The target is endoribonuclease L-PSP from Pseudomonadota.

Target sequence: MTIDRHPDGLIGKCSAAVHGGLAYIVANAPEPGEGILDQTSGCLAELDRLLRSVGSDRTRVLQVTVYLSDIADKPRMDSIWMPWIGAEENWPQRACVGADLDPGYLIEIVATAVVGSD

Starting sequence of the minibinder: MTEEEEFEEEKEFFRAIMNYLVERLKELKEMKKKTKSKKKRKKIKQRMKWVREDIAYLLEKYGKKFPEEGNYKYLKLLN

Backbone model:
């Protein structure tokens, strides 16, 4: 069984890797320098795009780690996340942690999702 | 996806975010009514201020794009 790798145009990494019915995805905010509401919205839109590209969707996400450059932003990130993730039956395992990110980035999301039929 | 489908999805997401913030503000108002500690009430007021600021920001950025979302009802919450 081979690993399906989806390029992102950057050297040394890809945007998604698929193996064994699971997709491993990293989503970055597309507009660094914007505030947390905008960067979260953009990051989740990018995650949606990546999930669709591997045959998944937001209802099939298993695990998420949210990295915030300032953990005090968590409630504001949640004001975008909660409407995006929707119904409780679709809530993934989620950790939200503070971390140094590249300049201008306030959020980065790492996700694992189910691909294809169960 | 067509431009019309993307616009409608974006509008629905804006509505959902605004509804979440409105509900959060209502929850904070109720918590404040039930809280007697001056220190805790001050923290709740600060959280309410941040929620109102986020509502105002989103209305400024997206409200003109989605005028049929009844933006007047959100403006009442900013007082």
């Amino acid at each position: 069984m081979t690993i399906d790798r989806h390029p992102d145009g950057l050297i040394g990494k890809c945007s998604a890797a698929v193996h064994g019915g699971l997709a491993y995805i990293v989503a970055n905010a597309p507009e660094p320098g914007e505030g947390i509401l905008d960067q979260t919205s953009g990051c989740l839109a990018e995650l949606d795009r990546l999930l669709r590209s591997v045959g998944s969707d937001r209802t099939r996400v298993l695990q998420v780690t949210v990295y915030l450059s300032d953990i005090a932003d968590k409630p504001r990130m949640d004001s975008i996340w909660m409407p995006w993730i929707g119904a409780e039956e679709n809530w993934p395992q989620r950790a939200c942690v503070g971390a140094d990110l590249d300049p201008g980035y306030l959020i980065e999301i790492v996700a694992t999702a189910v691909v294809g039929s169960d | 996806m067509t431009e019309e489908e993307e616009f409608e999805e974006e509008k629905e997401f804006f509505r959902a975010i605004m509804n979440y913030l409105v509900e959060r503000l209502k929850e904070l108002k109720e918590m404040k009514k039930k809280t007697k500690s001056k220190k805790k009430r001050k923290k709740i007021k600060q959280r309410m201020k941040w929620v109102r600021e986020d509502i105002a920001y989103l209305l400024e950025k997206y409200g003109k794009k989605f005028p049929e979302e009844g933006n007047y009802k959100y403006l009442k919450l900013l007082n």

All the structures and binding effects described here come from computational prediction, and none has been measured.

The first step is F7->Y, and this variant is predicted to bind about as well as the starting design. Position 7, in the binder's first helix, makes no lasting contact with the target as either residue, so the added hydroxyl has no evident partner there. The starting sequence remains the working design.

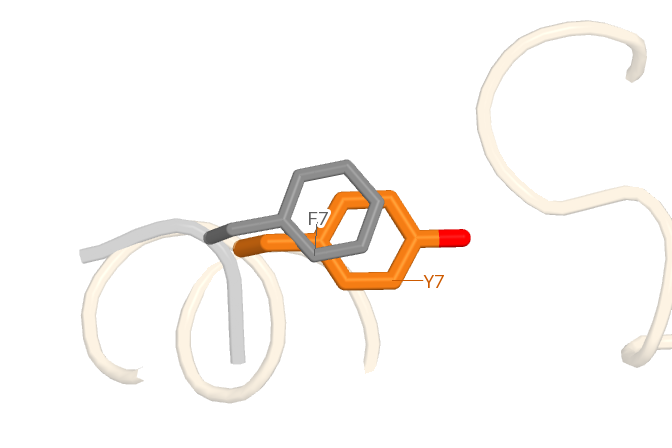
Close-up of F7->Y with the old side chain in gray and the new one in orange; target residues, blue in these views, are too distant to be drawn here. Each close-up shows one of several predicted models, with close polar atoms joined by dashes; the discussion ignores those that don't recur across predictions.

With L21->Y, the working design is expected to remain the better binder by a wide margin. L21, also in helix 1, rests against the target's S79, whereas the tyrosine variant cannot be placed reliably on the target. The ring may simply be too bulky for the space leucine occupies.

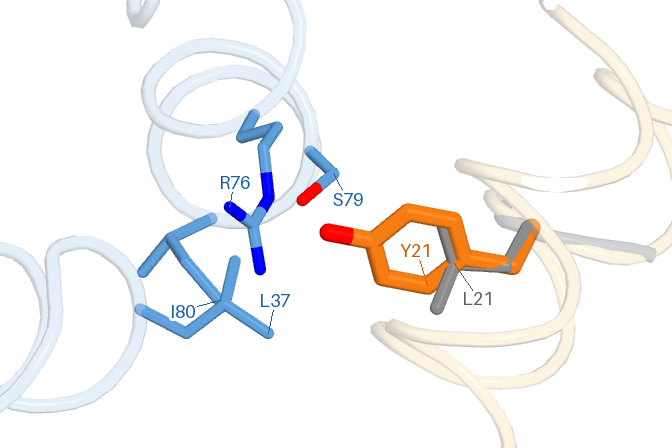
L21->Y, overlaid on the earlier design's pose, with target residues L37, R76, S79 and I80.

The L21->E variant is predicted to be a far weaker binder than the working design, and it too lacks a dependable binding mode. Glutamate is close to leucine in size, so bulk alone is an unlikely explanation. Pressing a carboxylate against the target around S79 probably costs it water without supplying a countercharge. Leucine stays.

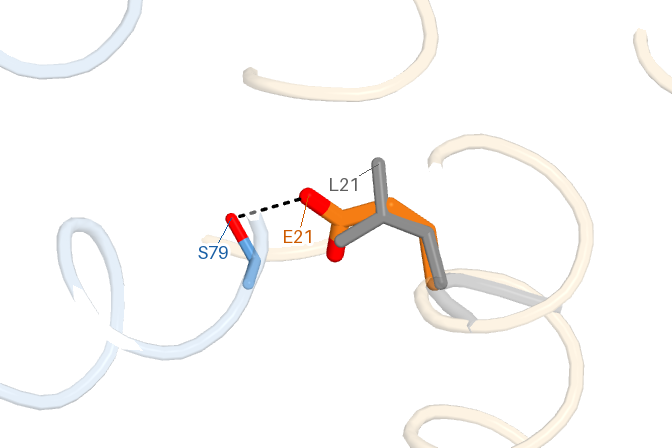
L21->E beside target S79.

The binder bearing F13->M/L58->T greatly underperforms the working design in the prediction. F13, in helix 1, lies against a hydrophobic patch formed by the target's I80, P83 and W84, while L58, in helix 2, meets the target's L37. The variant has no convincing docked position. Losing the flat ring or putting in the small, polar threonine could each weaken the packing, but their effects cannot be separated, and both are dropped.

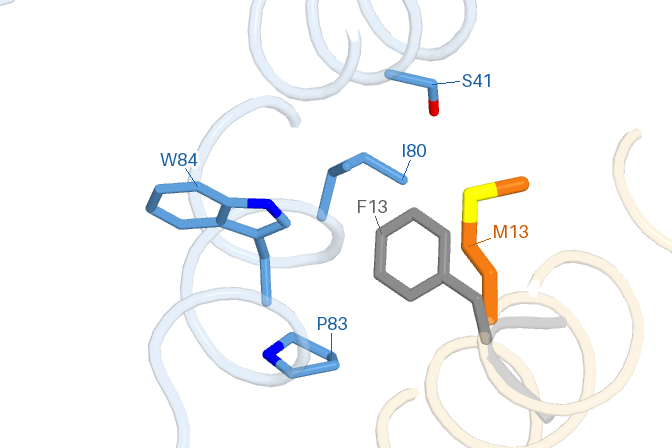
F13->M, overlaid on the earlier design's pose, with target residues S41, I80, P83 and W84.

The I17->Y/Y20->H variant is predicted to bind far worse. On helix 1, I17 touches the target's I80 and P83, and Y20 spreads over its S79, M82 and P83. With both replaced, the model finds no trustworthy arrangement of the complex. Tyrosine might crowd position 17 and histidine might cover the target less well, though this step cannot apportion the loss. Neither is kept.

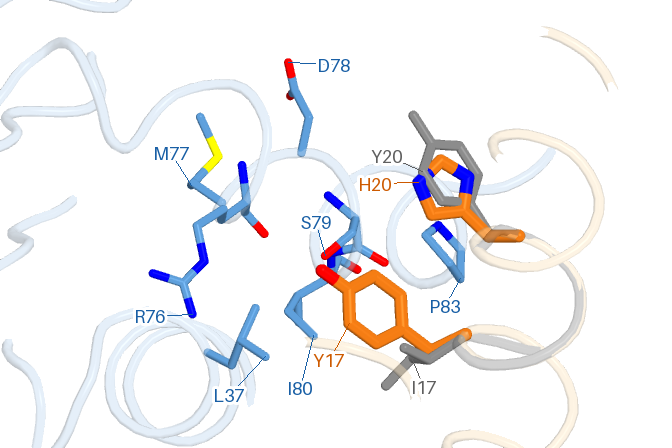
I17->Y/Y20->H, overlaid on the earlier design's pose, with target residues including S79, I80 and P83.

If Y20->F is made, the working design is expected to be matched as a binder. Phenylalanine keeps the contacts with the target's S79, M82 and P83 and also reaches its D78. This suggests that the ring does the work and the hydroxyl is dispensable. With no clear gain, tyrosine stays.

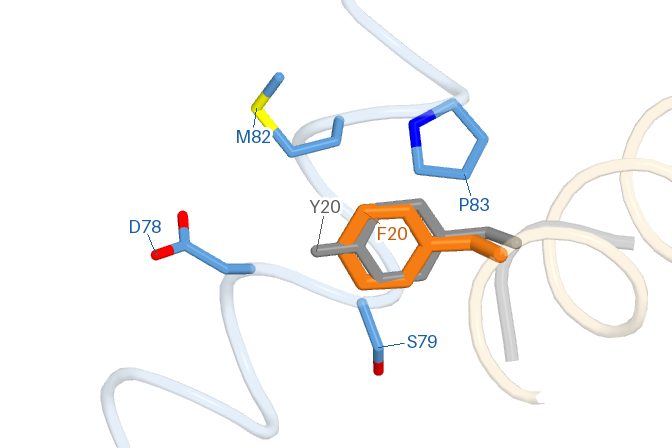
Y20->F with target residues D78, S79, M82 and P83.

The D54->W/L58->V variant comes out of the calculation as a far weaker binder. Both helix 2 residues originally lean on the target's L37, and D54 also forms a salt bridge with its R76. The variant does not dock reliably. Tryptophan removes the charge and adds considerable bulk, while valine shortens the reach toward L37. Either could be responsible, and the pair is discarded.

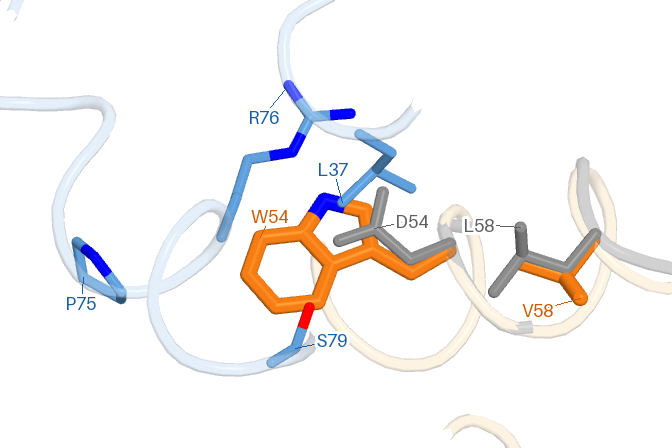
D54->W/L58->V, overlaid on the earlier design's pose, with target residues L37, P75, R76 and S79.

The binder bearing Y57->R is predicted to fall far short of the working design. Y57, in helix 2, both lies against the target's D38 and hydrogen-bonds to it. Arginine looks like a natural partner for an aspartate, yet no credible pose emerges. A rigid ring holding a hydroxyl in place may suit this spot better than a flexible positive side chain, and Y57 is retained.

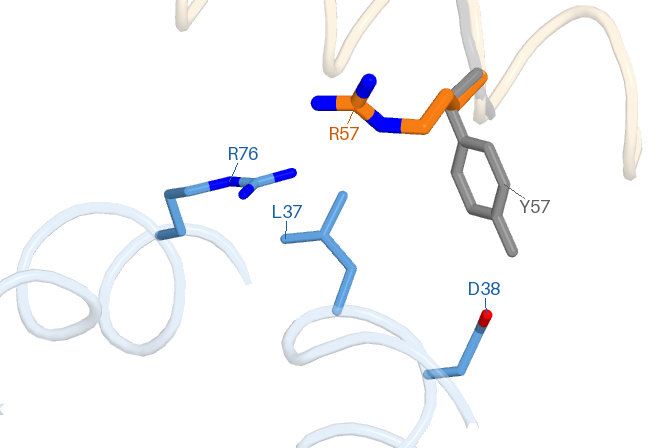
Y57->R, overlaid on the earlier design's pose, with target residues L37, D38 and R76.

The Y57->A/K61->A variant is also predicted to bind far worse, with its position on the target uncertain. Alanines can supply neither Y57's hydrogen bond nor the salt bridge that K61, a helical turn further on, makes to the same target residue, D38. They also give up the packing there. Engaging D38 appears important, although K61's own share is unresolved. The working design is unchanged.

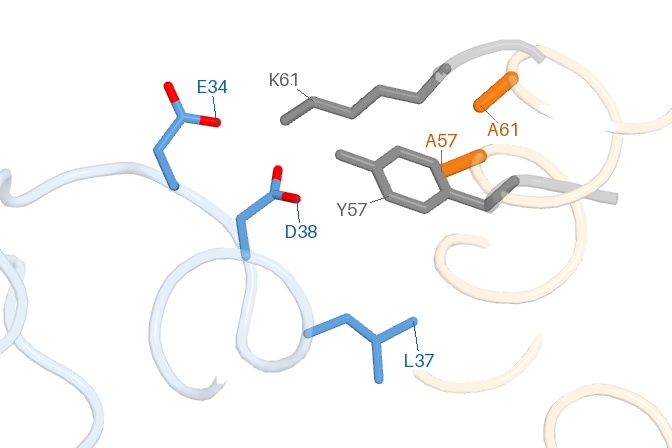
Y57->A/K61->A with target residues E34, L37 and D38.

With R24->E, the working design is expected to be outperformed. Neither arginine nor glutamate at this helix 1 position holds a contact with the target, but elsewhere the binder's A16 now touches the target's P83. The charge reversal might ease electrostatic repulsion or shift how the helix sits; the contacts do not settle the cause. This variant becomes the working design.

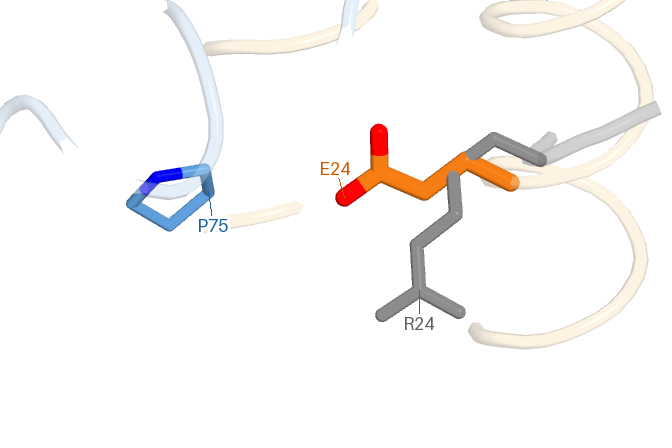
R24->E near target P75.

The L21->G variant is predicted to be a weaker binder than the new working design. Glycine loses the contact with the target's S79, and the binder's A16 and Y20 come away from target P83 and D78, respectively. A new salt bridge from binder K61 to target E34 and a hydrogen bond from binder Y62 to target D38 do not make up for this. Glycine probably leaves a gap and may loosen the helix. Taken with tyrosine and glutamate, it points to a need for a medium-sized nonpolar side chain, so L21 stays.

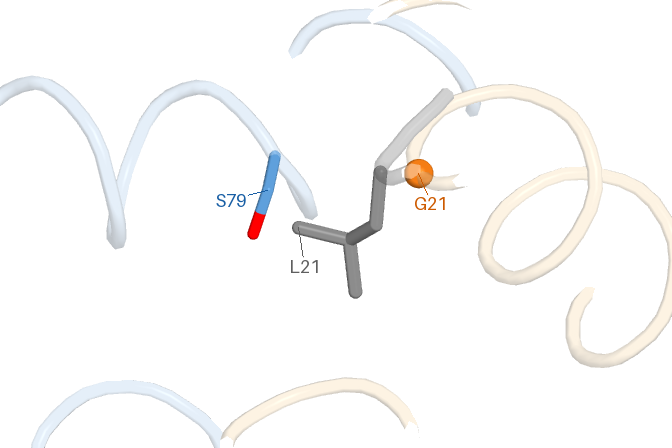
L21->G beside target S79.

The binder bearing Y20->H, this time without a replacement at position 17, heavily underperforms the working design in the prediction. Histidine still touches the target's S79, M82 and P83 but misses D78, which tyrosine reaches in the working design. The binder's A16 and L21 also lose their target contacts. Since phenylalanine is tolerated, the smaller, more polar ring seems to be the problem, perhaps seating helix 1 less snugly. Y20 is kept.

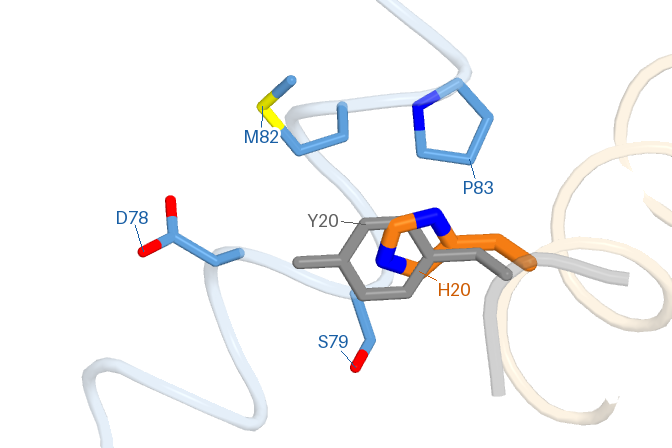
Y20->H with target residues D78, S79, M82 and P83.

The Y57->I variant is predicted to bind worse. Isoleucine gives up both the hydrogen bond and the packing with the target's D38 and leans on its L37 instead. That nonpolar contact seems only a partial substitute. As with arginine, the result suggests that tyrosine's combination of ring and hydroxyl is what fits, and the replacement is dropped.

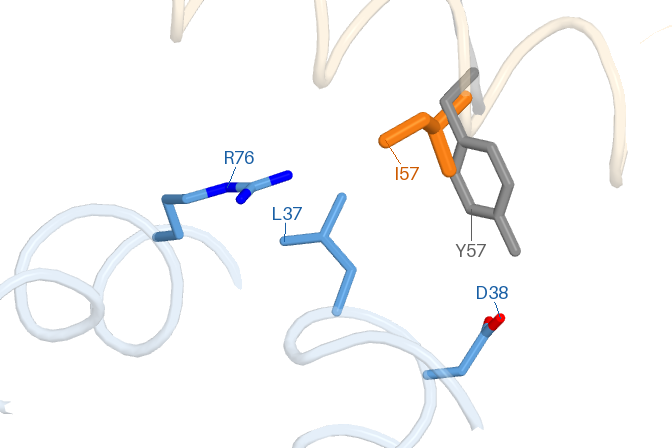
Y57->I with target residues L37, D38 and R76.

If N19->D/W50->Q goes ahead, the working design is expected to be surpassed. Position 19, in helix 1, stays clear of the target before and after. In helix 2, W50 has no persistent target contact, whereas Q50 settles against the target's R76. A slim polar side chain may sit more comfortably beside that arginine, but D19 could also contribute through its charge, so the credit belongs to the pair. Both enter the working design.

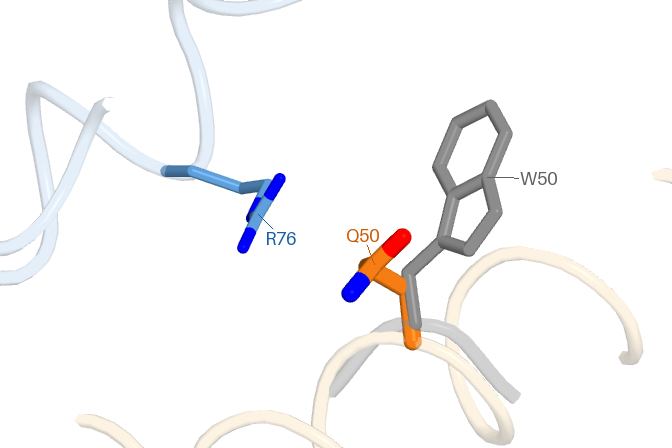
W50->Q beside target R76.

The Y72->E variant is computed to be essentially no different from the working design in binding. Position 72 lies in helix 3 and engages the target as neither residue, which probably explains why so sharp a chemical change matters so little. It is not carried forward.

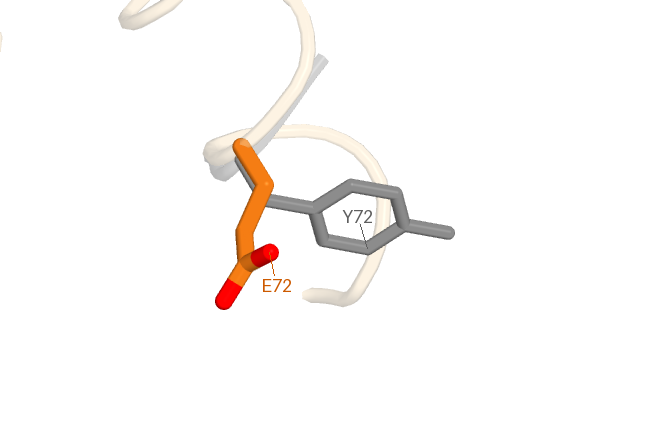
Y72->E, with no target residue near enough to be drawn.

The binder bearing E27->Q/L75->V is predicted to perform like the working design. One replacement removes a charge in helix 1 and the other trims a hydrophobic side chain in helix 3. Neither position has a regular target contact before or after, and neither replacement is adopted.

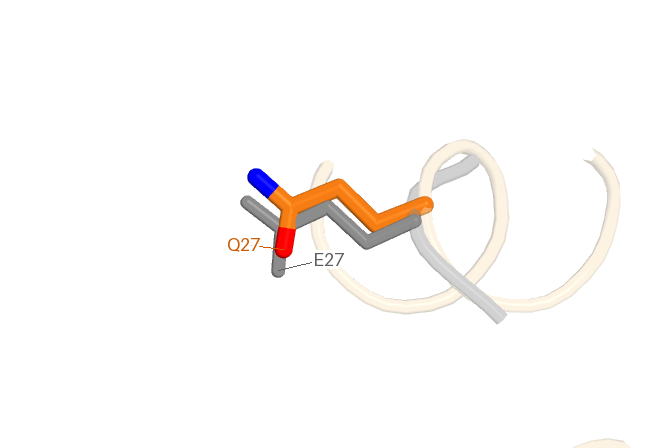
E27->Q, with no target residue near enough to be drawn.

The L75->V variant, on its own, is likewise predicted to bind about as well. Valine, like leucine, stays off the target. This makes it unlikely that the preceding pair concealed sizeable opposing effects, and the working design stands.

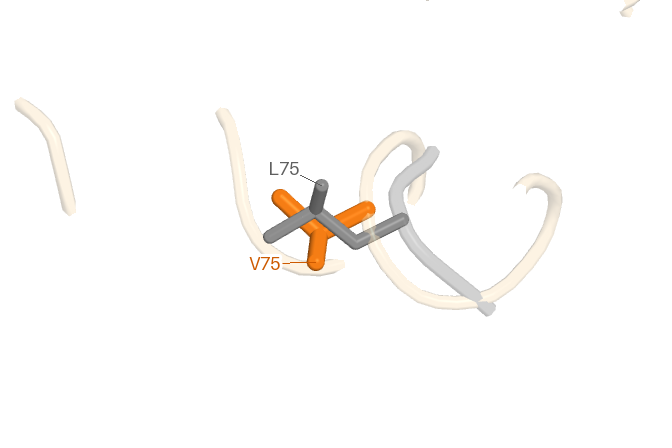
L75->V, with no target residue near enough to be drawn.

The best design overall carries N19->D/R24->E/W50->Q. It is predicted to bind far better than the starting design, and its interface is modelled with confidence.

Final sequence: MTEEEEFEEEKEFFRAIMDYLVEELKELKEMKKKTKSKKKRKKIKQRMKQVREDIAYLLEKYGKKFPEEGNYKYLKLLN

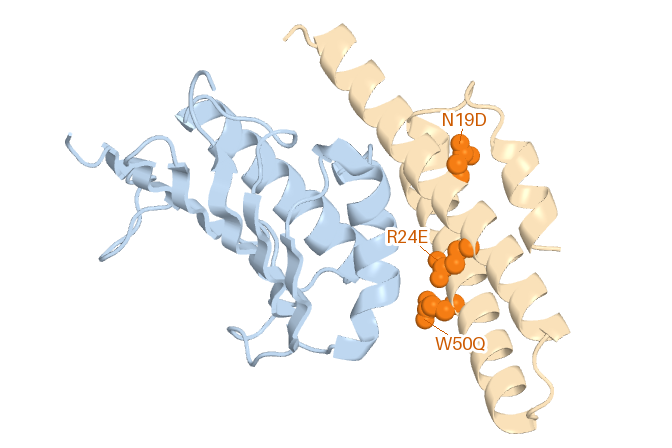
The whole final complex, with the target in pale blue, the binder in pale orange and the side chains that differ from the start as orange spheres.

For this target, the predictions favor a binder that covers a largely nonpolar helical surface with one helix and meets the neighboring charges with another. On helix 1, the binder's F13, A16, I17, Y20 and L21 cover the target from D78 to W84, gathering around P83. Position 20 does best with tyrosine or phenylalanine, and position 21 with leucine. The hydrophobic F13 and I17 are worth preserving, though each was replaced only as part of a pair.

On helix 2, the predictions favor tyrosine at 57 for the target's D38, supported by a positive K61, along with an acidic D54 for the target's R76 and a nonpolar L58 for its L37. The evidence for D54, L58 and K61 also comes from paired replacements. In the final model, binder Q50 and R47 extend this face onto target R76 and P75.

The choices to avoid are histidine at 20, a bulky, acidic or missing side chain at 21, and arginine or isoleucine at 57. Binder positions 7, 27, 72 and 75 appear indifferent to the replacements tried. Both predicted gains come from changing residues that had no lasting target contact, and both make the binder more negative, so the favored approach is to preserve the central contacts and adjust the positions around them.